User: The target is Protein yippee-like, from Ustilaginaceae.

Target sequence: MSSVSSPASSSSSNWSSIPPSSSCAAPIVSMLDWLPESAPRYVCADCGTHLALQDELISKSFSGRDGKAYLFSSTLNTTLGAKEDRHLLTGIHTVCDLACKGCAKTLGWYYCKAWDSSQKYKEGKSIMEKVNLTKVNAW

Starting binder sequence: MSEIIKILKEIKDVDDLFDKKPEIAKEFVKNGMPKKEAKRLVDKIAREPVPLEEQKKLAVKYYKENQ

Predicted structure:
Amino acid sequence: MSSVSSPASSSSSNWSSIPPSSSCAAPIVSMLDWLPESAPRYVCADCGTHLALQDELISKSFSGRDGKAYLFSSTLNTTLGAKEDRHLLTGIHTVCDLACKGCAKTLGWYYCKAWDSSQKYKEGKSIMEKVNLTKVNAW
Amino acid sequence: MSEIIKILKEIKDVDDLFDKKPEIAKEFVKNGMPKKEAKRLVDKIAREPVPLEEQKKLAVKYYKENQ
Repeated sequence: MSSVSSPASSSSSNWSSIPPSSSCAAPIVSMLDWLPESAPRYVCADCGTHLALQDELISKSFSGRDGKAYLFSSTLNTTLGAKEDRHLLTGIHTVCDLACKGCAKTLGWYYCKAWDSSQKYKEGKSIMEKVNLTKVNAW
Repeated sequence: MSEIIKILKEIKDVDDLFDKKPEIAKEFVKNGMPKKEAKRLVDKIAREPVPLEEQKKLAVKYYKENQ
């Protein structure tokens, strides 16, 4: 006399099957986020990686190294470099280089800390230089 | 003083500011600043990551302090 109750074991694995890329330069698709096609946005001028919604743009009236730069409240598909202190006319700022995740191009910088109280509005925000951006409208 | 204000009023965006750097530096030199120092200061003002109107205020501030 033997009575064996089956263990209630339910295993539902949805193995991710990603088709192999047929090109030598396989895209890093799973590490990049996409913005809605219906939303105006900025993309990397070199590789087209989506970098920011237009709605995240705070100001077009900033300067970069050699021209216009845009201040954004947030970005995506970007990486931050090492923190570095800059001694600006408006006080000490701690910044990180901001780079495109898709192609590694330096786009601008991210404001980690602004030491002067009048400049703290920049903290947590990013500057991207206009020459590194392409505007893509909803169309 | 009045010439630098005139130059700054003509500046409408950041591209204008970068184009006008030599003219602004020349006014600092006329005001007694050494040429190398004037060029360096104007470069620093133009690259200051603040709105354009704040950059103009910096230019006026340093011009007054140089007098």

Expert: Every structure and binding outcome here is predicted by computation, and none is measured.

User: Is the I4L mutant predicted to bind the target more strongly?

Expert: No, its predicted binding is comparable. Position 4, in the binder's first helix, makes no steady target contact as either isoleucine or leucine. The starting binder remains the best design so far.

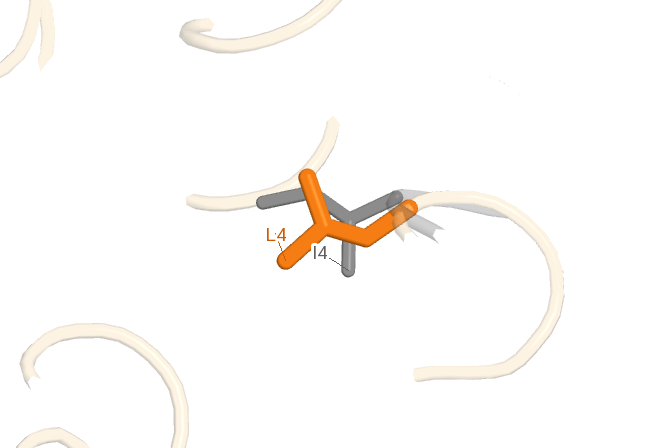
I4L, with no target residue close enough to draw; close-ups show the old side chain in gray, the new one in orange and target residues in blue. Only one of the repeated predictions is pictured each time, with dashes for its possible hydrogen bonds; only those that persist from model to model count as bonds in the text.

User: Can you tell me whether L52R improves or worsens binding?

Expert: Neither; it looks neutral in the prediction and is not kept. L52, in the binder's fourth helix, forms a backbone-to-backbone hydrogen bond with the target's S61. Arginine offers the same backbone and keeps that bond, which may explain the tolerance, although the binder's V14 loses contact with the target's G67.

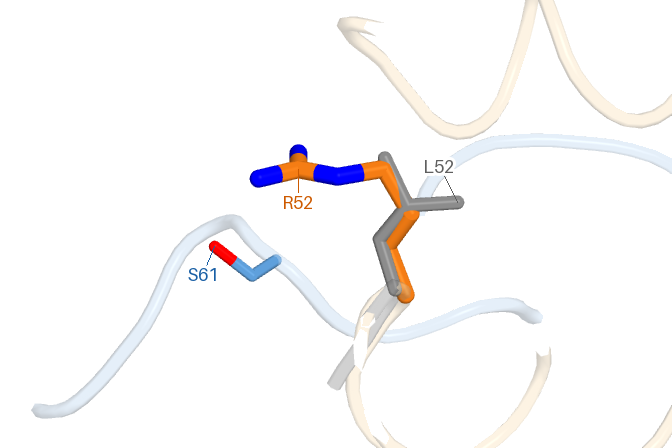
L52R beside the target's S61.

User: What are E48M and Y62E together likely to do to binding?

Expert: They are predicted to diminish it, so both are dropped. The binder's loop residue E48 lies against the target's L88, L89 and T90, hydrogen bonding to T90 and to the backbone of L89 and T90. Y62, in the binder's fourth helix, also touches L89. The mutant has no reliable pose. Losing E48's polar bonds or putting a charge beside a leucine could each be responsible.

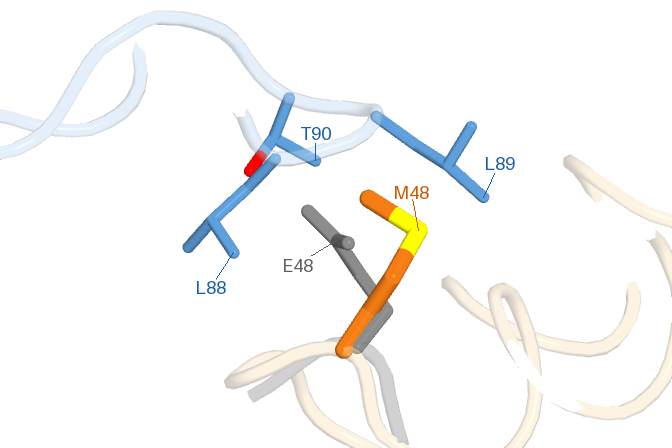
E48M laid onto the earlier design's pose, with the target's L88, L89 and T90.

User: In which direction do A46L and P49E push binding?

Expert: Nowhere; predicted binding stays about level. Position 46, in the binder's third helix, keeps its backbone hydrogen bond to the target's S63. In the following loop, E49 retains proline's contacts with the target's L88 and W109 and its backbone bond to K122, adding a salt bridge to R86 and packing and a hydrogen bond with Y111. The binder's F18 also gains contact with S63, while its I45 loses L89. The extra contacts bring no net gain, and the pair is not kept.

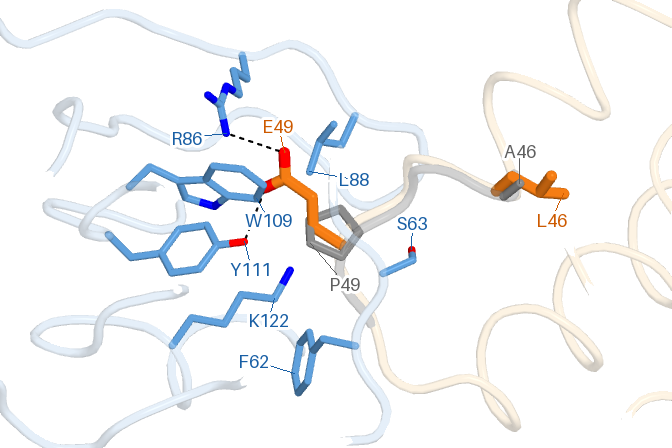
P49E and A46L among target residues including S63, R86, L88, W109, Y111 and K122.

User: How would binding shift if the binder took on V14M and I45L?

Expert: It would likely weaken, by the prediction. V14, in the binder's second helix, rests against the target's S63, G67 and K68, and I45, in the third, against L89. The mutant cannot be placed with confidence and is set aside. Both substitutions stay hydrophobic, so shape may be the problem, though at which position is unclear.

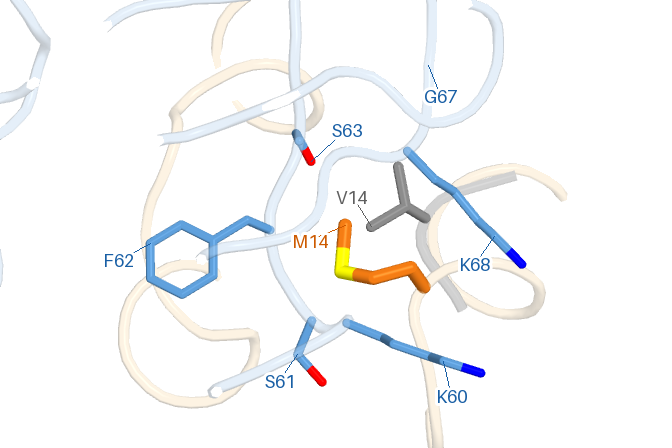
V14M near the target's S61, F62, S63, G67 and K68.

User: Is the mutant with F18Y and E48P predicted to bind more strongly?

Expert: No, it is predicted to bind more weakly, and it is dropped. F18, in the binder's second helix, covers the target's R65, D66 and G67. Tyrosine adds a hydroxyl to that ring, while proline at 48 constrains the loop and removes the side chain's hydrogen bonds. With two substitutions and no dependable pose, neither can be singled out.

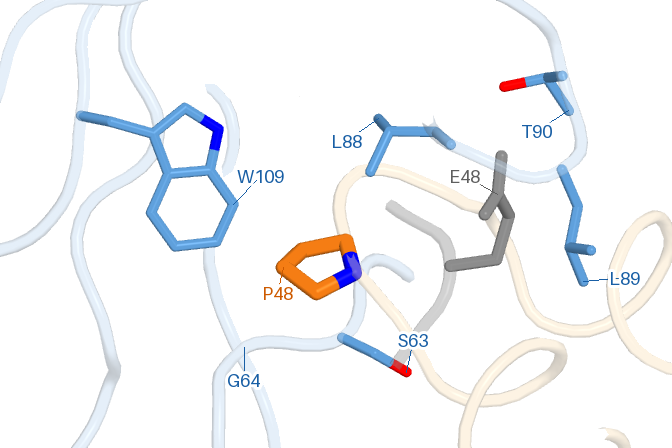
E48P laid onto the earlier design's pose, near the target's L88, L89 and T90.

User: Do D13N and D15S improve or worsen binding?

Expert: They worsen predicted binding and are not kept. The binder's D13, in a loop, and D15, in the second helix, both touch the target's K68, with D13 forming a salt bridge. The mutant's placement is uncertain, but removing two negative charges beside a lysine plausibly costs electrostatic attraction.

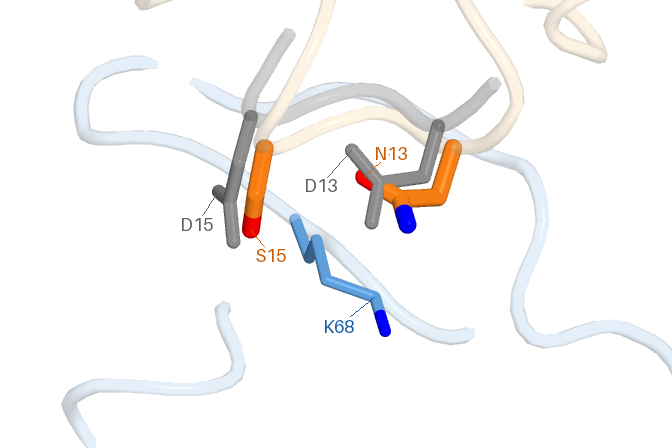
D13N and D15S beside the target's K68.

User: What's E48L likely to do to binding?

Expert: It is expected to diminish it, and no trustworthy pose emerges. This mutant isolates position 48. Leucine might seem suited to the target's L88 and L89, but its side chain cannot hydrogen bond to T90 or the nearby backbone. Neither can methionine's or proline's in any comparable way, which suggests a need for a polar group. The binder keeps E48.

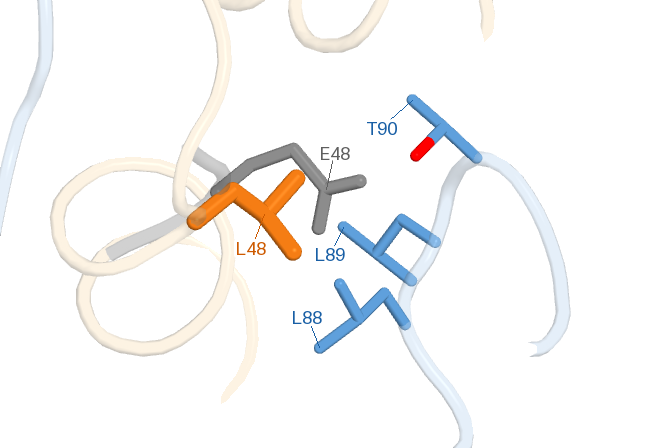
E48L with the target's L88, L89 and T90.

User: In which direction do P49L and L52E push binding?

Expert: Downward, according to the prediction, so neither stays. The binder's P49 contacts the target's L88, W109 and K122, and its L52 bonds to the backbone of S61. The mutant has no well-defined pose. Both positions accepted other residues earlier, so the old contacts do not explain this result.

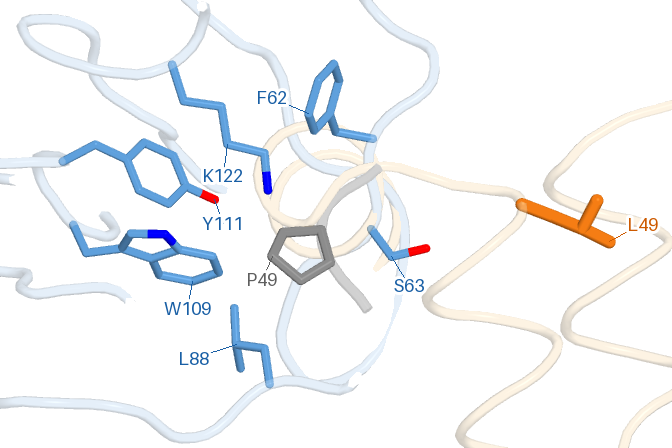
P49L laid onto the earlier design's pose, near the target's L88, W109, Y111 and K122.

User: How would binding shift with E54R?

Expert: It is predicted to weaken, with no convincing pose. E54, in the binder's fourth helix, only grazes the target's Q119, too little to explain the loss. Reversing the charge might disturb the helix or the wider electrostatics. The starting binder is still the best design so far.

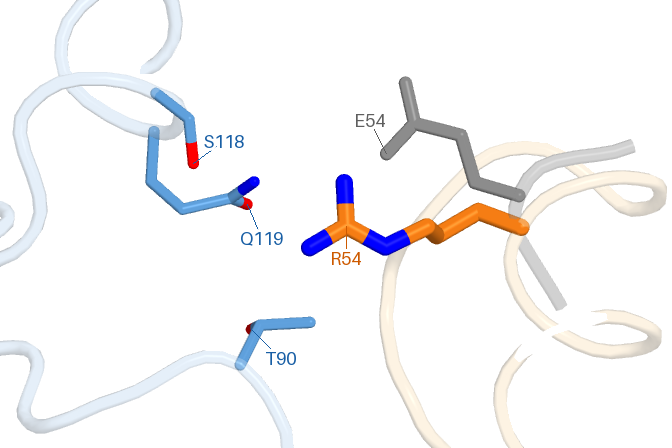
E54R near the target's T90, S118 and Q119.

User: Is the Q55N mutant predicted to bind more strongly?

Expert: Yes, it is predicted to bind far more strongly. Position 55, in the binder's fourth helix, hydrogen bonds to the target's S63 with either amide. With asparagine, the binder's V50 also gains a backbone-to-backbone hydrogen bond to S63. The shorter side chain probably lets the binder's loop settle closer. This mutant becomes the best design so far.

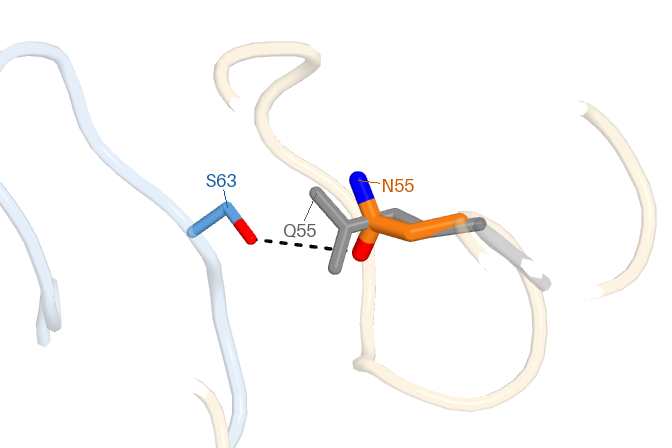
Q55N beside the target's S63.

User: Does V14Q improve or worsen binding?

Expert: It worsens predicted binding and is dropped. The binder's valine touches the target's S63, G67 and K68. Glutamine keeps S63 and K68, loses G67, and adds contact with F62 and a hydrogen bond to the backbone of S61. A compact hydrophobic side chain seems to fit better than a long one, in line with the mutant containing V14M.

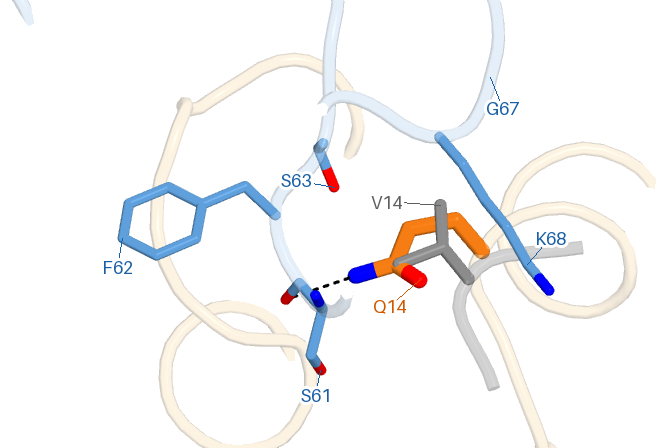
V14Q with the target's S61, F62, S63, G67 and K68.

User: What are I4L and E48N likely to do to binding?

Expert: They are predicted to enhance it. The binder's L4 still makes no steady target contact. N48 touches the target's L89 and hydrogen bonds to T90, giving up glutamate's backbone bonds and its packing against L88 and T90. Since I4L alone was neutral in the starting binder, E48N is the likelier cause. A small neutral amide may satisfy T90 without holding a charge near the leucines, though the contacts alone do not explain the gain. Both substitutions join Q55N in the best design so far.

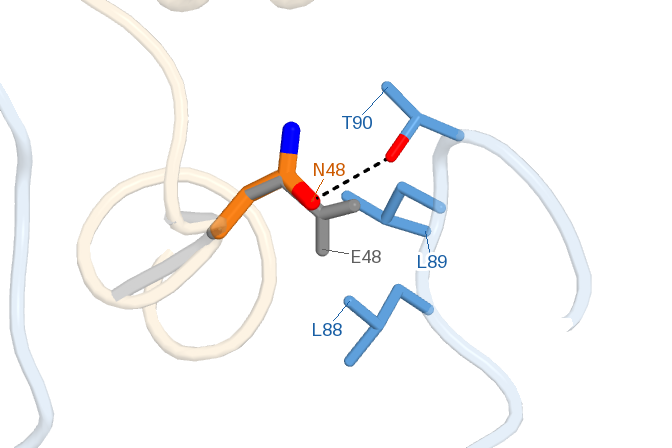
E48N with the target's L88, L89 and T90.

User: In which direction does I45P push binding?

Expert: Sharply downward in the prediction, so I45 stays. This binder residue lies against the target's L89, and the mutant has no reliable pose. Proline lacks the backbone hydrogen that a helix uses for bonding, so it may distort the third helix as well as lose hydrophobic contact.

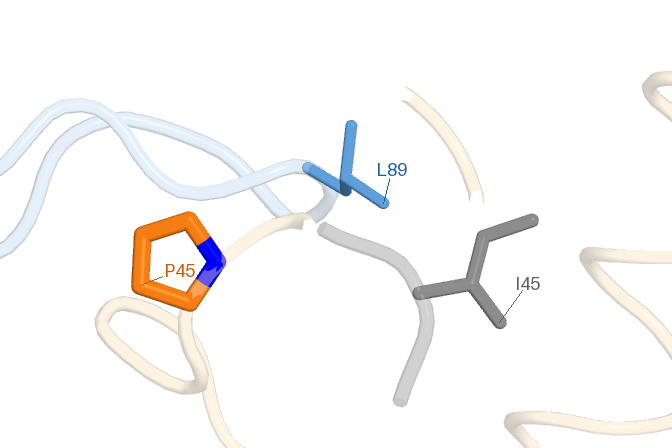
I45P laid onto the earlier design's pose, beside the target's L89.

User: How would binding shift if the binder took on D15L?

Expert: It is expected to weaken greatly, and the mutant cannot be confidently placed. The binder's D15 sits against the target's K68. Even without a modelled salt bridge, its negative charge probably complements that lysine, which neither leucine nor the earlier serine can do. D15 stays.

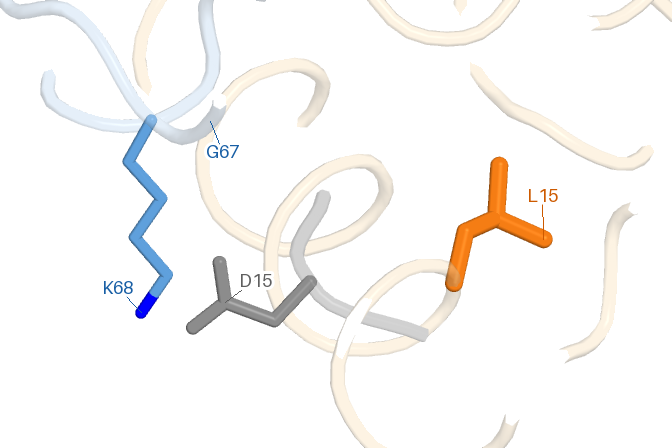
D15L laid onto the earlier design's pose, near the target's G67 and K68.

User: Is the mutant with F28Y and N55Q predicted to bind more strongly?

Expert: No, its predicted binding is far weaker, and both are dropped. Position 28, in the binder's second helix, has no steady target contact either way. Q55 still bonds to the target's S63, but the backbone bond between the binder's V50 and S63 disappears. This mirrors Q55N and points to position 55, although F28Y could contribute.

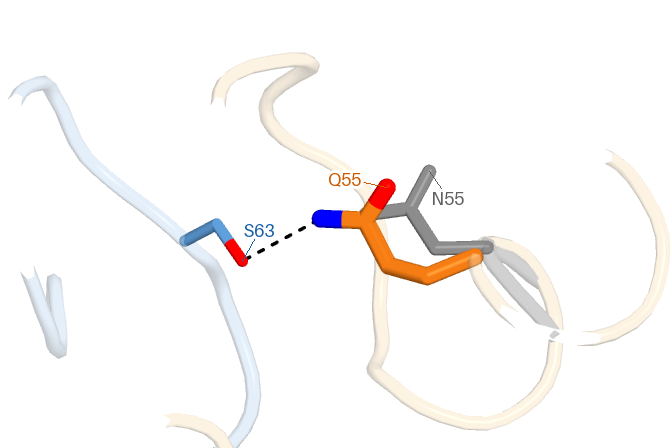
N55Q beside the target's S63.

User: Can you tell me whether V50Q improves or worsens binding?

Expert: It worsens it in the prediction, so V50 stays. This binder loop position keeps its backbone bond to the target's S63, and glutamine adds contact with T90. The contacts do not account for the decline. Perhaps valine's branched side chain helps hold the loop in shape.

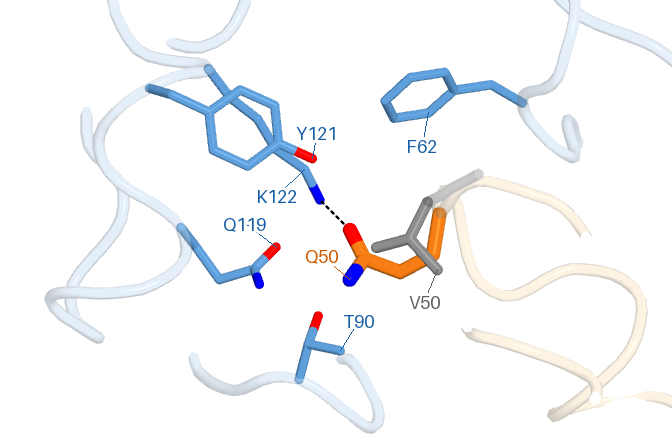
V50Q near the target's F62, T90, Q119, Y121 and K122.

User: What's F18E likely to do to binding?

Expert: It is predicted to diminish it greatly and is not kept. The binder's F18 covers the target's R65, D66 and G67, whereas glutamate makes no steady contact. The binder also loses D15's contact with K68 and R47's hydrogen bond to the backbone of R65. The flat ring probably steadies this whole patch, and a negative charge may be repelled by D66.

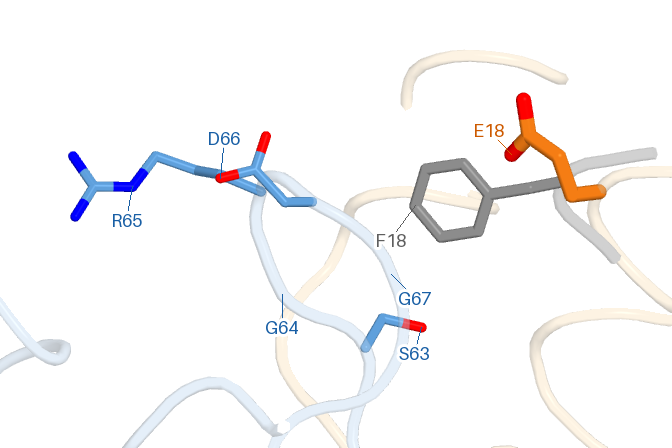
F18E beside the target's loop from S63 to G67.

User: Which design comes out best, and what does this target want from a binder?

Expert: The best carries I4L, E48N and Q55N. It is predicted to bind far more strongly than the starting binder, with a confidently modelled interface.

Final sequence: MSELIKILKEIKDVDDLFDKKPEIAKEFVKNGMPKKEAKRLVDKIARNPVPLEENKKLAVKYYKENQ

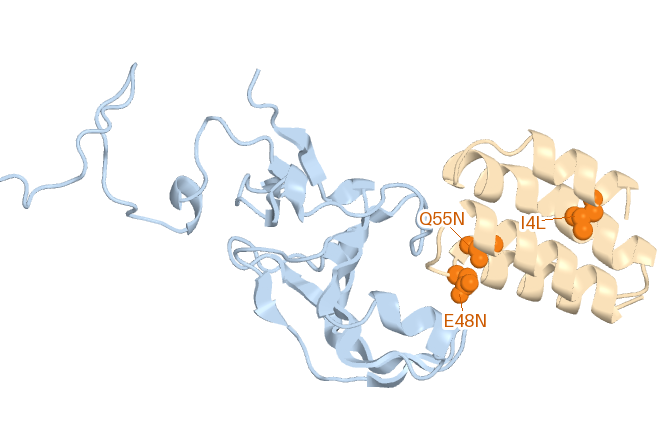
The final complex, with the target in pale blue, the binder in pale orange and the side chains that differ from the start as orange spheres.

The predictions favor a close fit to the target's loop from S61 to K68. The binder's A46, V50 and L52 hydrogen bond to it through their backbones, and a short amide at 55 bonds to S63, apparently leaving room for V50 to do so. Further along, they favor compact V14, aromatic F18, and acidic D13 and D15 beside the target's K68. The binder's R47 forms a salt bridge with D66, though it is never varied.

At the target's L88 to T90, they favor a polar residue at binder position 48, with asparagine the best tried. The binder's K44, I45 and Y62 surround L89, while its P49 meets L88, W109 and K122.

They disfavor nonpolar residues at binder positions 15 and 48, longer side chains at 14, 50 and 55, glutamate at 18, proline at 45 and arginine at 54. Added contacts alone do not bring stronger predicted binding to this target.